The target is a bacterial N-acetyltransferase domain-containing protein.

Target sequence: MSPKTREAAEKGLPNALFTVTLYDKDRLIGMGRVIGDGGTVFQIVDIAVLKSYQGQGYGSLIMEHIMQYIKGVAVESTYVSLIADYPADKLYTKFGFIPTEPDSGGMYIKY

Starting nanobody, numbered sequentially along its chain: QVKLEESGGGLVQAGGSLRLSCAASERTVVNYLMAWFRQAPGAEREFVAVISPLGGFTYYADSVKGRFTISRDNAKVTVYLQMNNLKREDTAVYFCAVQVERIRLEPAEEYDYWGQGTQVTVSS

The predicted pose of the binder on its target:
Amino acid sequence: MSPKTREAAEKGLPNALFTVTLYDKDRLIGMGRVIGDGGTVFQIVDIAVLKSYQGQGYGSLIMEHIMQYIKGVAVESTYVSLIADYPADKLYTKFGFIPTEPDSGGMYIKY
Amino acid sequence: QVKLEESGGGLVQAGGSLRLSCAASERTVVNYLMAWFRQAPGAEREFVAVISPLGGFTYYADSVKGRFTISRDNAKVTVYLQMNNLKREDTAVYFCAVQVERIRLEPAEEYDYWGQGTQVTVSS
């Protein structure tokens, strides 16, 4: 989970296609977001569960909601991607995500 | 406009079992979080159990954990509550509920649609 500046969050969060938030009482304990163009490319970002709540299935709960949203909007040729922070790949494999290697890999620039 | 209809309530002896069902009027309900709550006389509505849209996540109140099992059958647009080893303190009206937006598992005020309730009475 990468921190965001307030300026980046103010610019970006209103443009998410779908956002999931999970609470324990009034405490925000998990989230996930879907961004993209609404048709051809979607990216799942900001999947996070607070450390003390990890290992209890909350990541799968968040992913179920995200996958149901995507299922409702995806069409033929829709591409859905994510960058899996180690060791979260097992969570995403459960939902059908596969590594792009060796044919391709992830690349980034951070400002 | 989602309608939820509970059934399966009744009188049962302590130690016994009962299965509640909740059928939804709209197929869109298969995409949502579904839960059971209960309300004993003179008490506030209390969270019992919740199940995720695909059934892969379940969560229970401590008072029922190990005794109650929530499940769903999305082909029938129905959620179930299997209640085993019933105790007198389980006596209540049981309500089925659906949460459409952000996920808050336990607070009743976060649930958007409710059934009419079905009475469960546990006798000695």

Every structure and binding outcome described here is a computational prediction, not a measurement.

The first variant makes the substitution L105H in the starting nanobody, which serves as the reference, meaning the best design so far. The binder's Leu105, in CDR3, rests against the target's Leu22. For L105H, the model expects binding to fall sharply, and it finds no reliable placement for the binder. A polar imidazole ring is probably a poor substitute for leucine beside a hydrophobic partner. Leu105 stays.

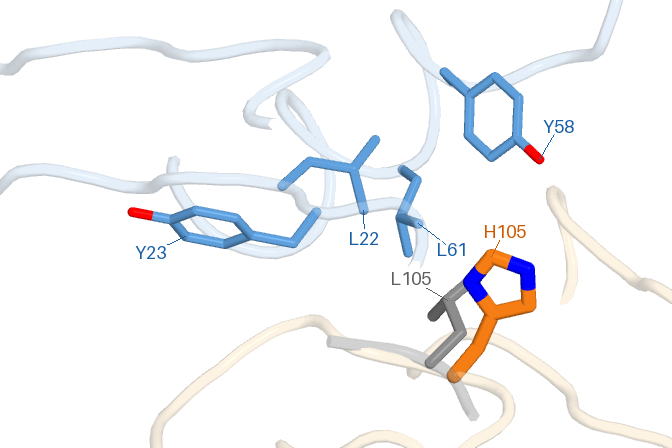
L105H with the target's Leu22, Tyr23, Tyr58 and Leu61, showing the old side chain in gray, the new one in orange and target residues in blue. These views use one predicted model apiece and draw its polar contacts as dashes; the text follows the consensus of the predictions, so the two can differ.

L54S changes CDR2, where Leu54 lies against the target's helical residues Glu64 and Gln68 and hydrogen bonds to Glu64 through its backbone. The binder with L54S is predicted to underperform the reference by a wide margin. Its bound position becomes uncertain. Serine offers the same backbone groups, so the likely loss is the surface that leucine's larger side chain covers. The substitution is dropped.

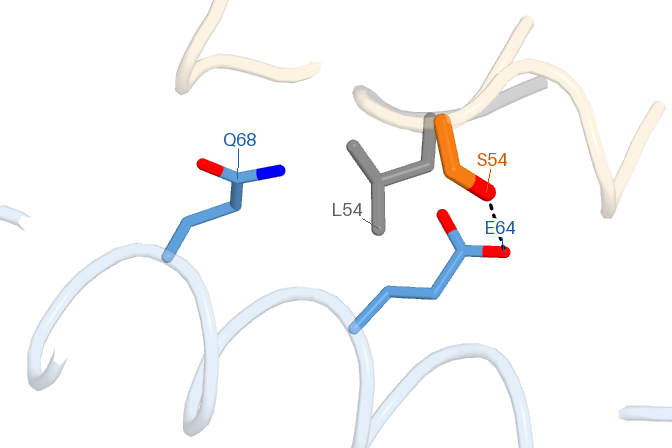
L54S beside the target's Glu64 and Gln68.

In CDR3, I103T replaces an isoleucine that nestles among the target's Val20, Leu22, Leu61 and His65, while its backbone pairs with that of the strand residues Thr21 and Tyr23. Scoring I103T suggests much poorer binding to the target, and no dependable complex emerges. Threonine keeps isoleucine's branched shape, but it is shorter and would presumably bury a hydroxyl in largely hydrophobic surroundings. Ile103 is retained.

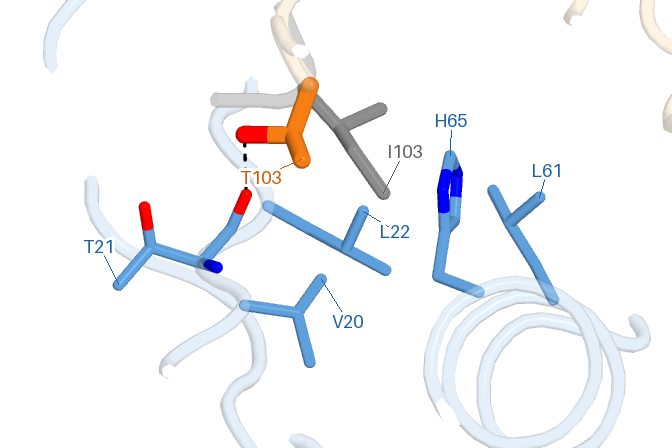
I103T among the target's Val20, Thr21, Leu22, Leu61 and His65.

The binder's Phe57, in CDR2, lays its ring against the target's Gly57, Tyr58 and Leu61. Consider F57I, which is predicted to worsen binding greatly. The model cannot place this variant with confidence. Both side chains are hydrophobic, so shape probably matters: a flat ring can lie close to a glycine backbone and a tyrosine in a way that a branched chain cannot. The reference stands.

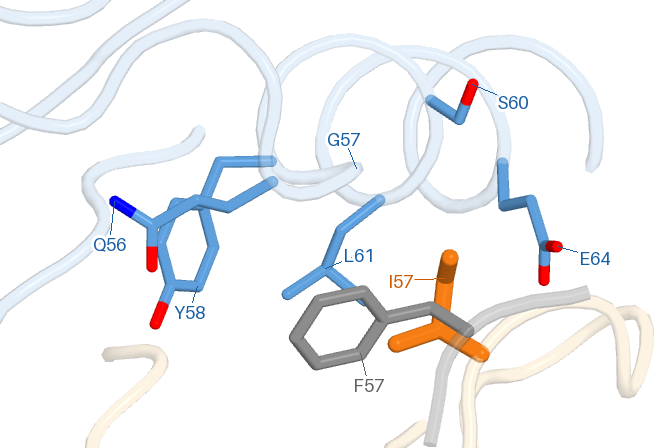
F57I with the target's Gly57, Tyr58, Leu61 and nearby residues.

G56A adds a methyl group to the adjacent CDR2 glycine, whose backbone hydrogen bonds to the target's Glu64. For G56A, the model expects binding to fall. No trustworthy arrangement of the two proteins results, so the contacts cannot show why the methyl is unwelcome in this design. Gly56 stays.

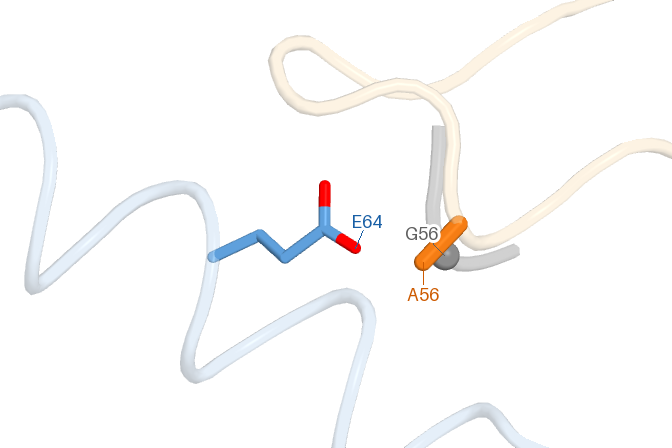
G56A next to the target's Glu64.

S52G removes the side chain of CDR2's Ser52, a residue that also hydrogen bonds to the target's Glu64. The binder with S52G is predicted to outbind the reference. Gly52 only grazes the target's Leu61 and Glu64, but other binder residues gain contacts: Pro53 meets Gln68, the Phe57 backbone bonds to Glu64, and Arg104 bonds to the backbone of Lys25. Removing the side chain may let the loop settle around the carboxylate, more than repaying the lost hydrogen bond. This variant becomes the reference.

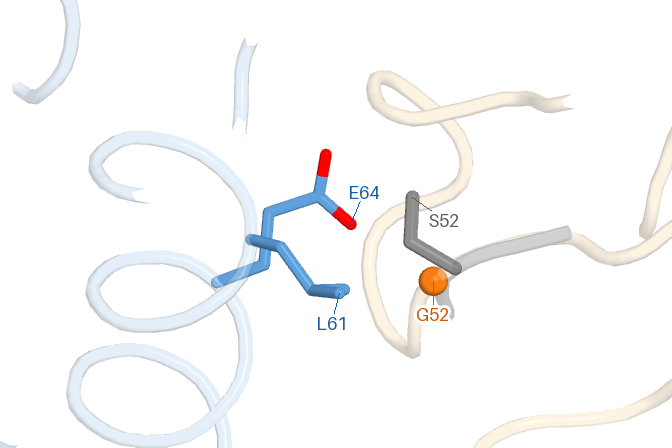
S52G with the target's Leu61 and Glu64.

On this new background, I103Y puts a large aromatic ring in place of the isoleucine that contacts the target's Val20, Leu22, Leu61 and His65 and pairs with Thr21 and Tyr23. Scoring I103Y suggests poorer binding. Tyr103 keeps only the Leu22 contact and loses the backbone pairing. The binder's Leu105 also leaves the target's Tyr58, its partner in the current reference. The ring is probably too bulky to let CDR3 lie along the strand, and it is not adopted.

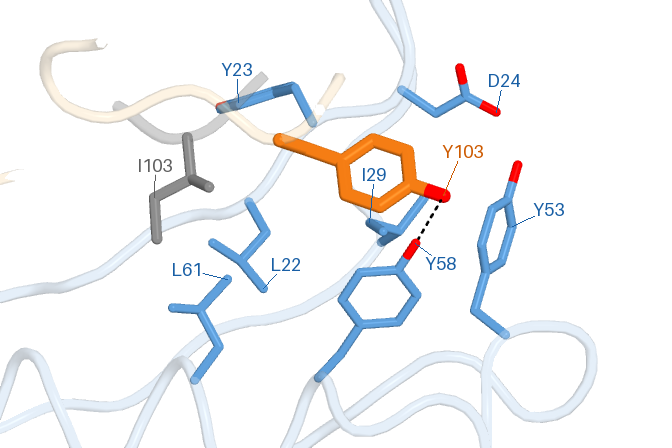
I103Y with target residues including Leu22, Tyr23, Tyr58 and Leu61.

The binder's Gly52 makes only glancing contact with the target's Leu61 and Glu64. Consider G52N, which in the model worsens binding severely and leaves the complex poorly defined. Asparagine could in principle donate a hydrogen bond to glutamate, but the loop seems to have too little room for it. Gly52 is kept.

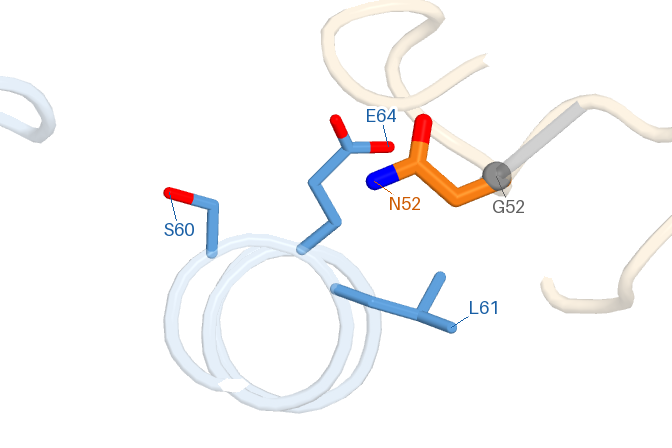
G52N, laid onto the reference's pose, with the target's Ser60, Leu61 and Glu64.

F57W enlarges the binder's ring that covers the target's Gly57, Tyr58 and Leu61, at a position whose backbone now bonds to Glu64. For F57W, the model expects binding to hold about steady. Tryptophan preserves these contacts and adds a hydrogen bond to the backbone of the target's Gly57. The surface appears to accept either aromatic ring, and the extra bond may merely replace one with water. With no clear gain, Phe57 stays.

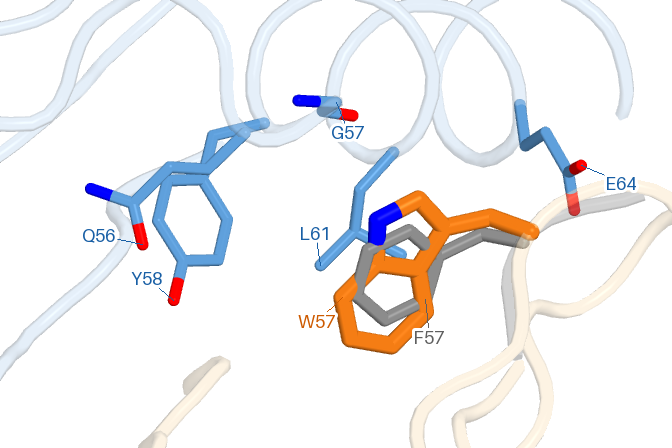
F57W against the target's Gln56, Gly57, Tyr58, Leu61 and Glu64.

F57I now returns on the S52G background, again removing the ring that lies on the target's Gly57, Tyr58 and Leu61. The binder with F57I is predicted to fall far short of the reference, once more without a credible bound structure. Set beside the tryptophan result, this suggests that the position needs a broad aromatic face, which hydrophobicity alone cannot replace. The reference is unchanged.

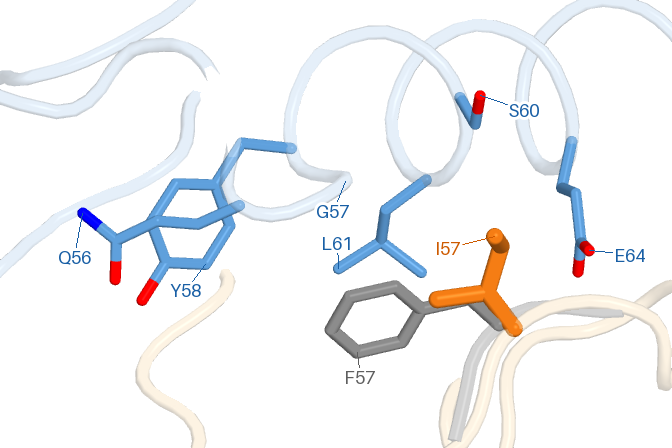
F57I in the S52G design, with target residues including Gly57, Tyr58, Leu61 and Glu64.

L105G strips away the CDR3 side chain that leans on the target's Tyr58. Scoring L105G suggests far poorer binding to the target. Gly105 just brushes the target's Tyr23, and the binder's Ile103 loses its backbone bond to Thr21. Since histidine also fares badly here, leucine probably acts as a hydrophobic anchor that helps hold the nearby backbone against the strand. Leu105 remains.

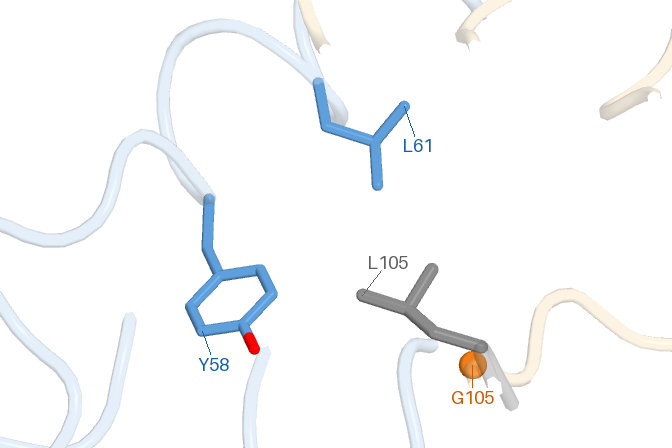
L105G with the target's Tyr58 and Leu61.

Back in CDR2, Gly52 sits at the edge of contact with the target's Leu61 and Glu64. Consider G52E, which is expected to weaken binding greatly. The model settles on no convincing complex. Glutamate would bring a negative charge near Glu64, but neutral asparagine is also strongly disfavored, so crowding is the simpler shared explanation. The reference keeps its glycine.

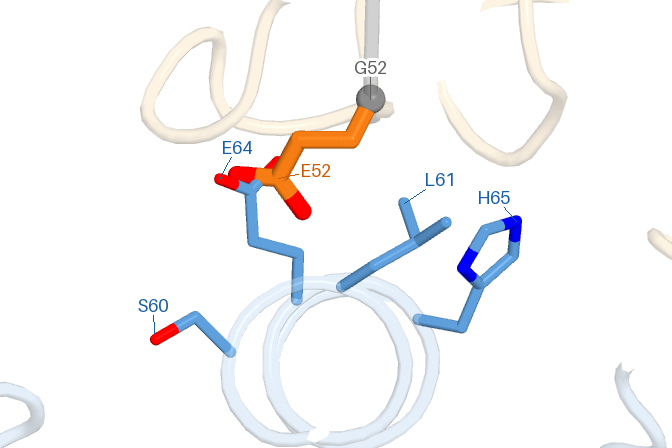
G52E, laid onto the reference's pose, with the target's Ser60, Leu61, Glu64 and His65.

L54Q gives a polar side chain to a position where leucine now touches the target's Phe95 as well as Glu64 and Gln68. For L54Q, the model expects little change in binding. Gln54 keeps the backbone bond to Glu64, still lies against Glu64 and Gln68, and adds a hydrogen bond to Gln68. It loses Phe95, however, and the binder's Leu105 loses the target's Tyr58. Unlike serine, glutamine seems long enough to cover the helix, with gains and losses roughly cancelling. Leu54 stays.

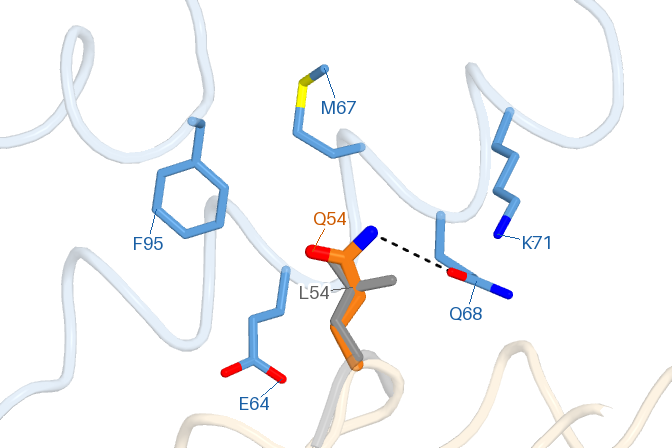
L54Q with the target's Glu64, Met67, Gln68, Lys71 and Phe95.

G55R introduces a long, positively charged side chain at a CDR2 glycine whose backbone bonds to the target's Glu64. The binder with G55R is predicted to underperform the reference badly, and its position on the target is unresolved. Although arginine complements glutamate in charge, the loop may depend on glycine's small size or its unusual backbone angles. The substitution is discarded.

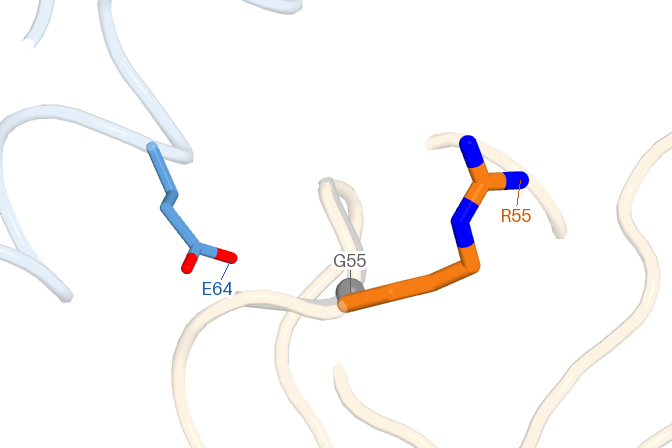
G55R near the target's Glu64.

E101G removes an acidic CDR3 side chain that has no persistent contact with the target. Scoring E101G suggests better binding. Gly101 makes no lasting contact either, so direct interactions do not explain the gain. Greater freedom for the loop or the loss of a negative charge could contribute. The reference now carries S52G and E101G.

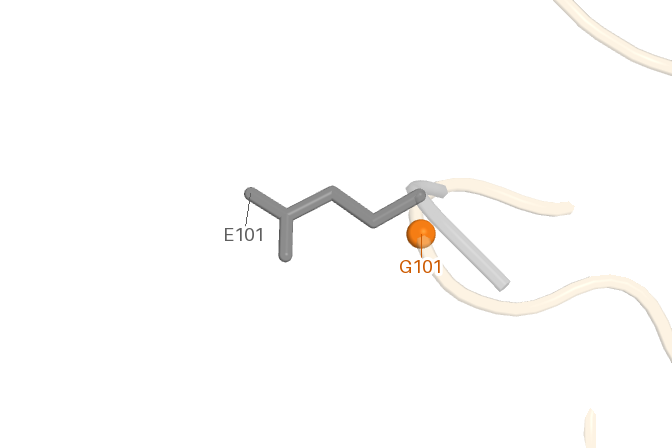
E101G, with no target residue close enough to be drawn.

The binder's Gly56 engages the target's Glu64 through a backbone hydrogen bond. Consider G56Y, which leaves predicted binding about where it is. Tyr56 preserves the bond and lays its ring against the target's Glu64 and Phe95. Glycine is thus not essential here, despite the alanine result. The ring's contacts may offset the cost of a side chain, or the intervening substitutions may make the loop more tolerant. Gly56 is retained.

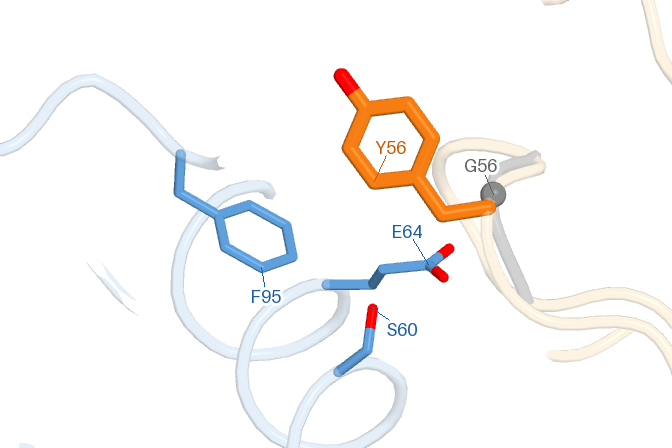
G56Y with the target's Ser60, Glu64 and Phe95.

L54Y places an aromatic ring where the binder's leucine meets the target's Glu64, Gln68 and Phe95. For L54Y, the model expects binding to fall. Yet Tyr54 keeps all these partners and the backbone bond to Glu64, and it also reaches Met67. The contacts do not account for the decline, though a rigid ring may fit less comfortably than leucine or glutamine. Leu54 stays in the reference.

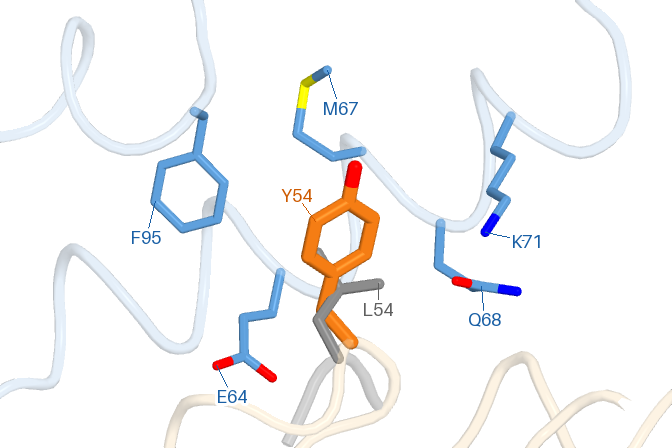
L54Y beside the target's Glu64, Met67, Gln68, Lys71 and Phe95.

R102A shortens a CDR3 arginine that rests on the target's Tyr23. The binder with R102A is predicted to outbind the reference. Ala102 still touches Tyr23, and the neighboring Ile103 regains a contact with the target's Leu61 that had lapsed in the reference. A methyl group seems sufficient here, and shedding the long, charged chain may let CDR3 seat more closely. R102A is carried forward.

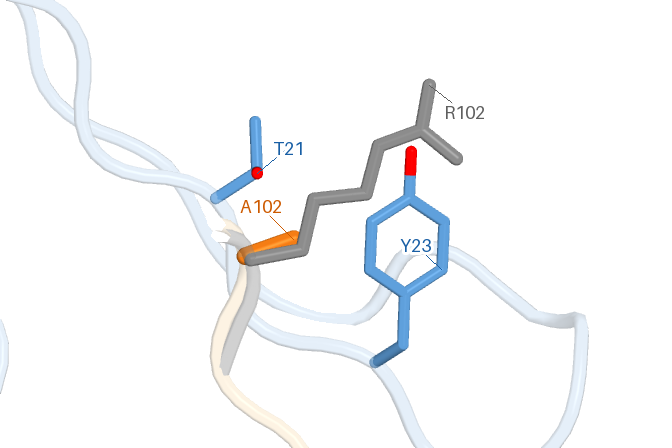
R102A with the target's Thr21 and Tyr23.

E110G removes another CDR3 glutamate that makes no consistent contact with the target. Scoring E110G suggests essentially unchanged binding. Gly110 likewise has no steady partner, although the binder's Ile103 picks up the target's Val20 again. The contrast with E101G implies that removing negative charge from this loop is not enough in itself. Glu110 is kept.

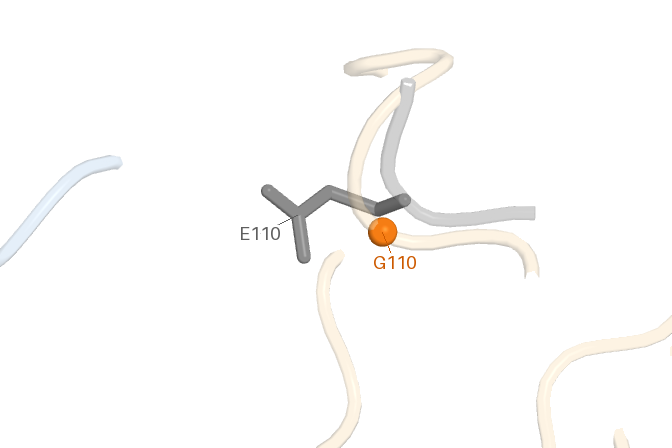
E110G, with no target residue near enough to be shown.

The best design overall combines S52G, E101G and R102A, and it is predicted to bind far better than the starting nanobody, with a confidently modelled interface.

Final sequence: QVKLEESGGGLVQAGGSLRLSCAASERTVVNYLMAWFRQAPGAEREFVAVIGPLGGFTYYADSVKGRFTISRDNAKVTVYLQMNNLKREDTAVYFCAVQVGAIRLEPAEEYDYWGQGTQVTVSS

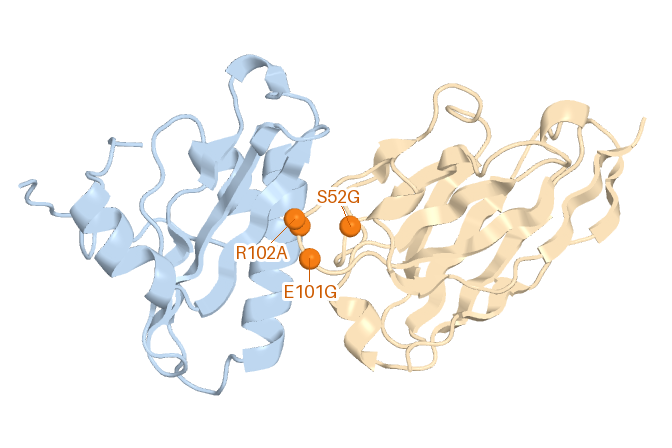
The final complex, with the target in pale blue, the binder in pale orange and the substitutions S52G, E101G and R102A as orange spheres.

The predictions favor a binder that holds this target's helix with CDR2 and its strand with CDR3. In CDR2, the backbone of residues 54 to 57 gathers around the target's Glu64. Glycine is preferred at binder position 52 and is the safer choice at 55, while 56 accepts tyrosine in at least one background. Position 54 suits a medium-sized side chain, leucine or glutamine, and position 57 needs an aromatic ring over the target's Gly57, Tyr58 and Leu61. The binder's Asn31, in CDR1, and Pro53 also contact the helix, though alternatives to them are untested.

In CDR3, the model favors isoleucine at 103, with its backbone paired to the target's Thr21 and Tyr23 and its side chain among Leu22, Leu61 and His65. Small residues do well just before it, glycine at 101 and alanine at 102, while Arg104 lies on the target's Tyr23 and bonds to the Lys25 backbone. Leu105 is worth keeping even though it is not among the final design's direct contacts.

The predictions argue against asparagine or glutamate at binder position 52, serine or tyrosine at 54, arginine at 55, isoleucine at 57, threonine or tyrosine at 103, histidine or glycine at 105 and, in the starting design, alanine at 56. Added contacts alone do not raise predicted affinity here: every gain comes from trimming a side chain near the hydrophobic anchors while leaving the anchors intact.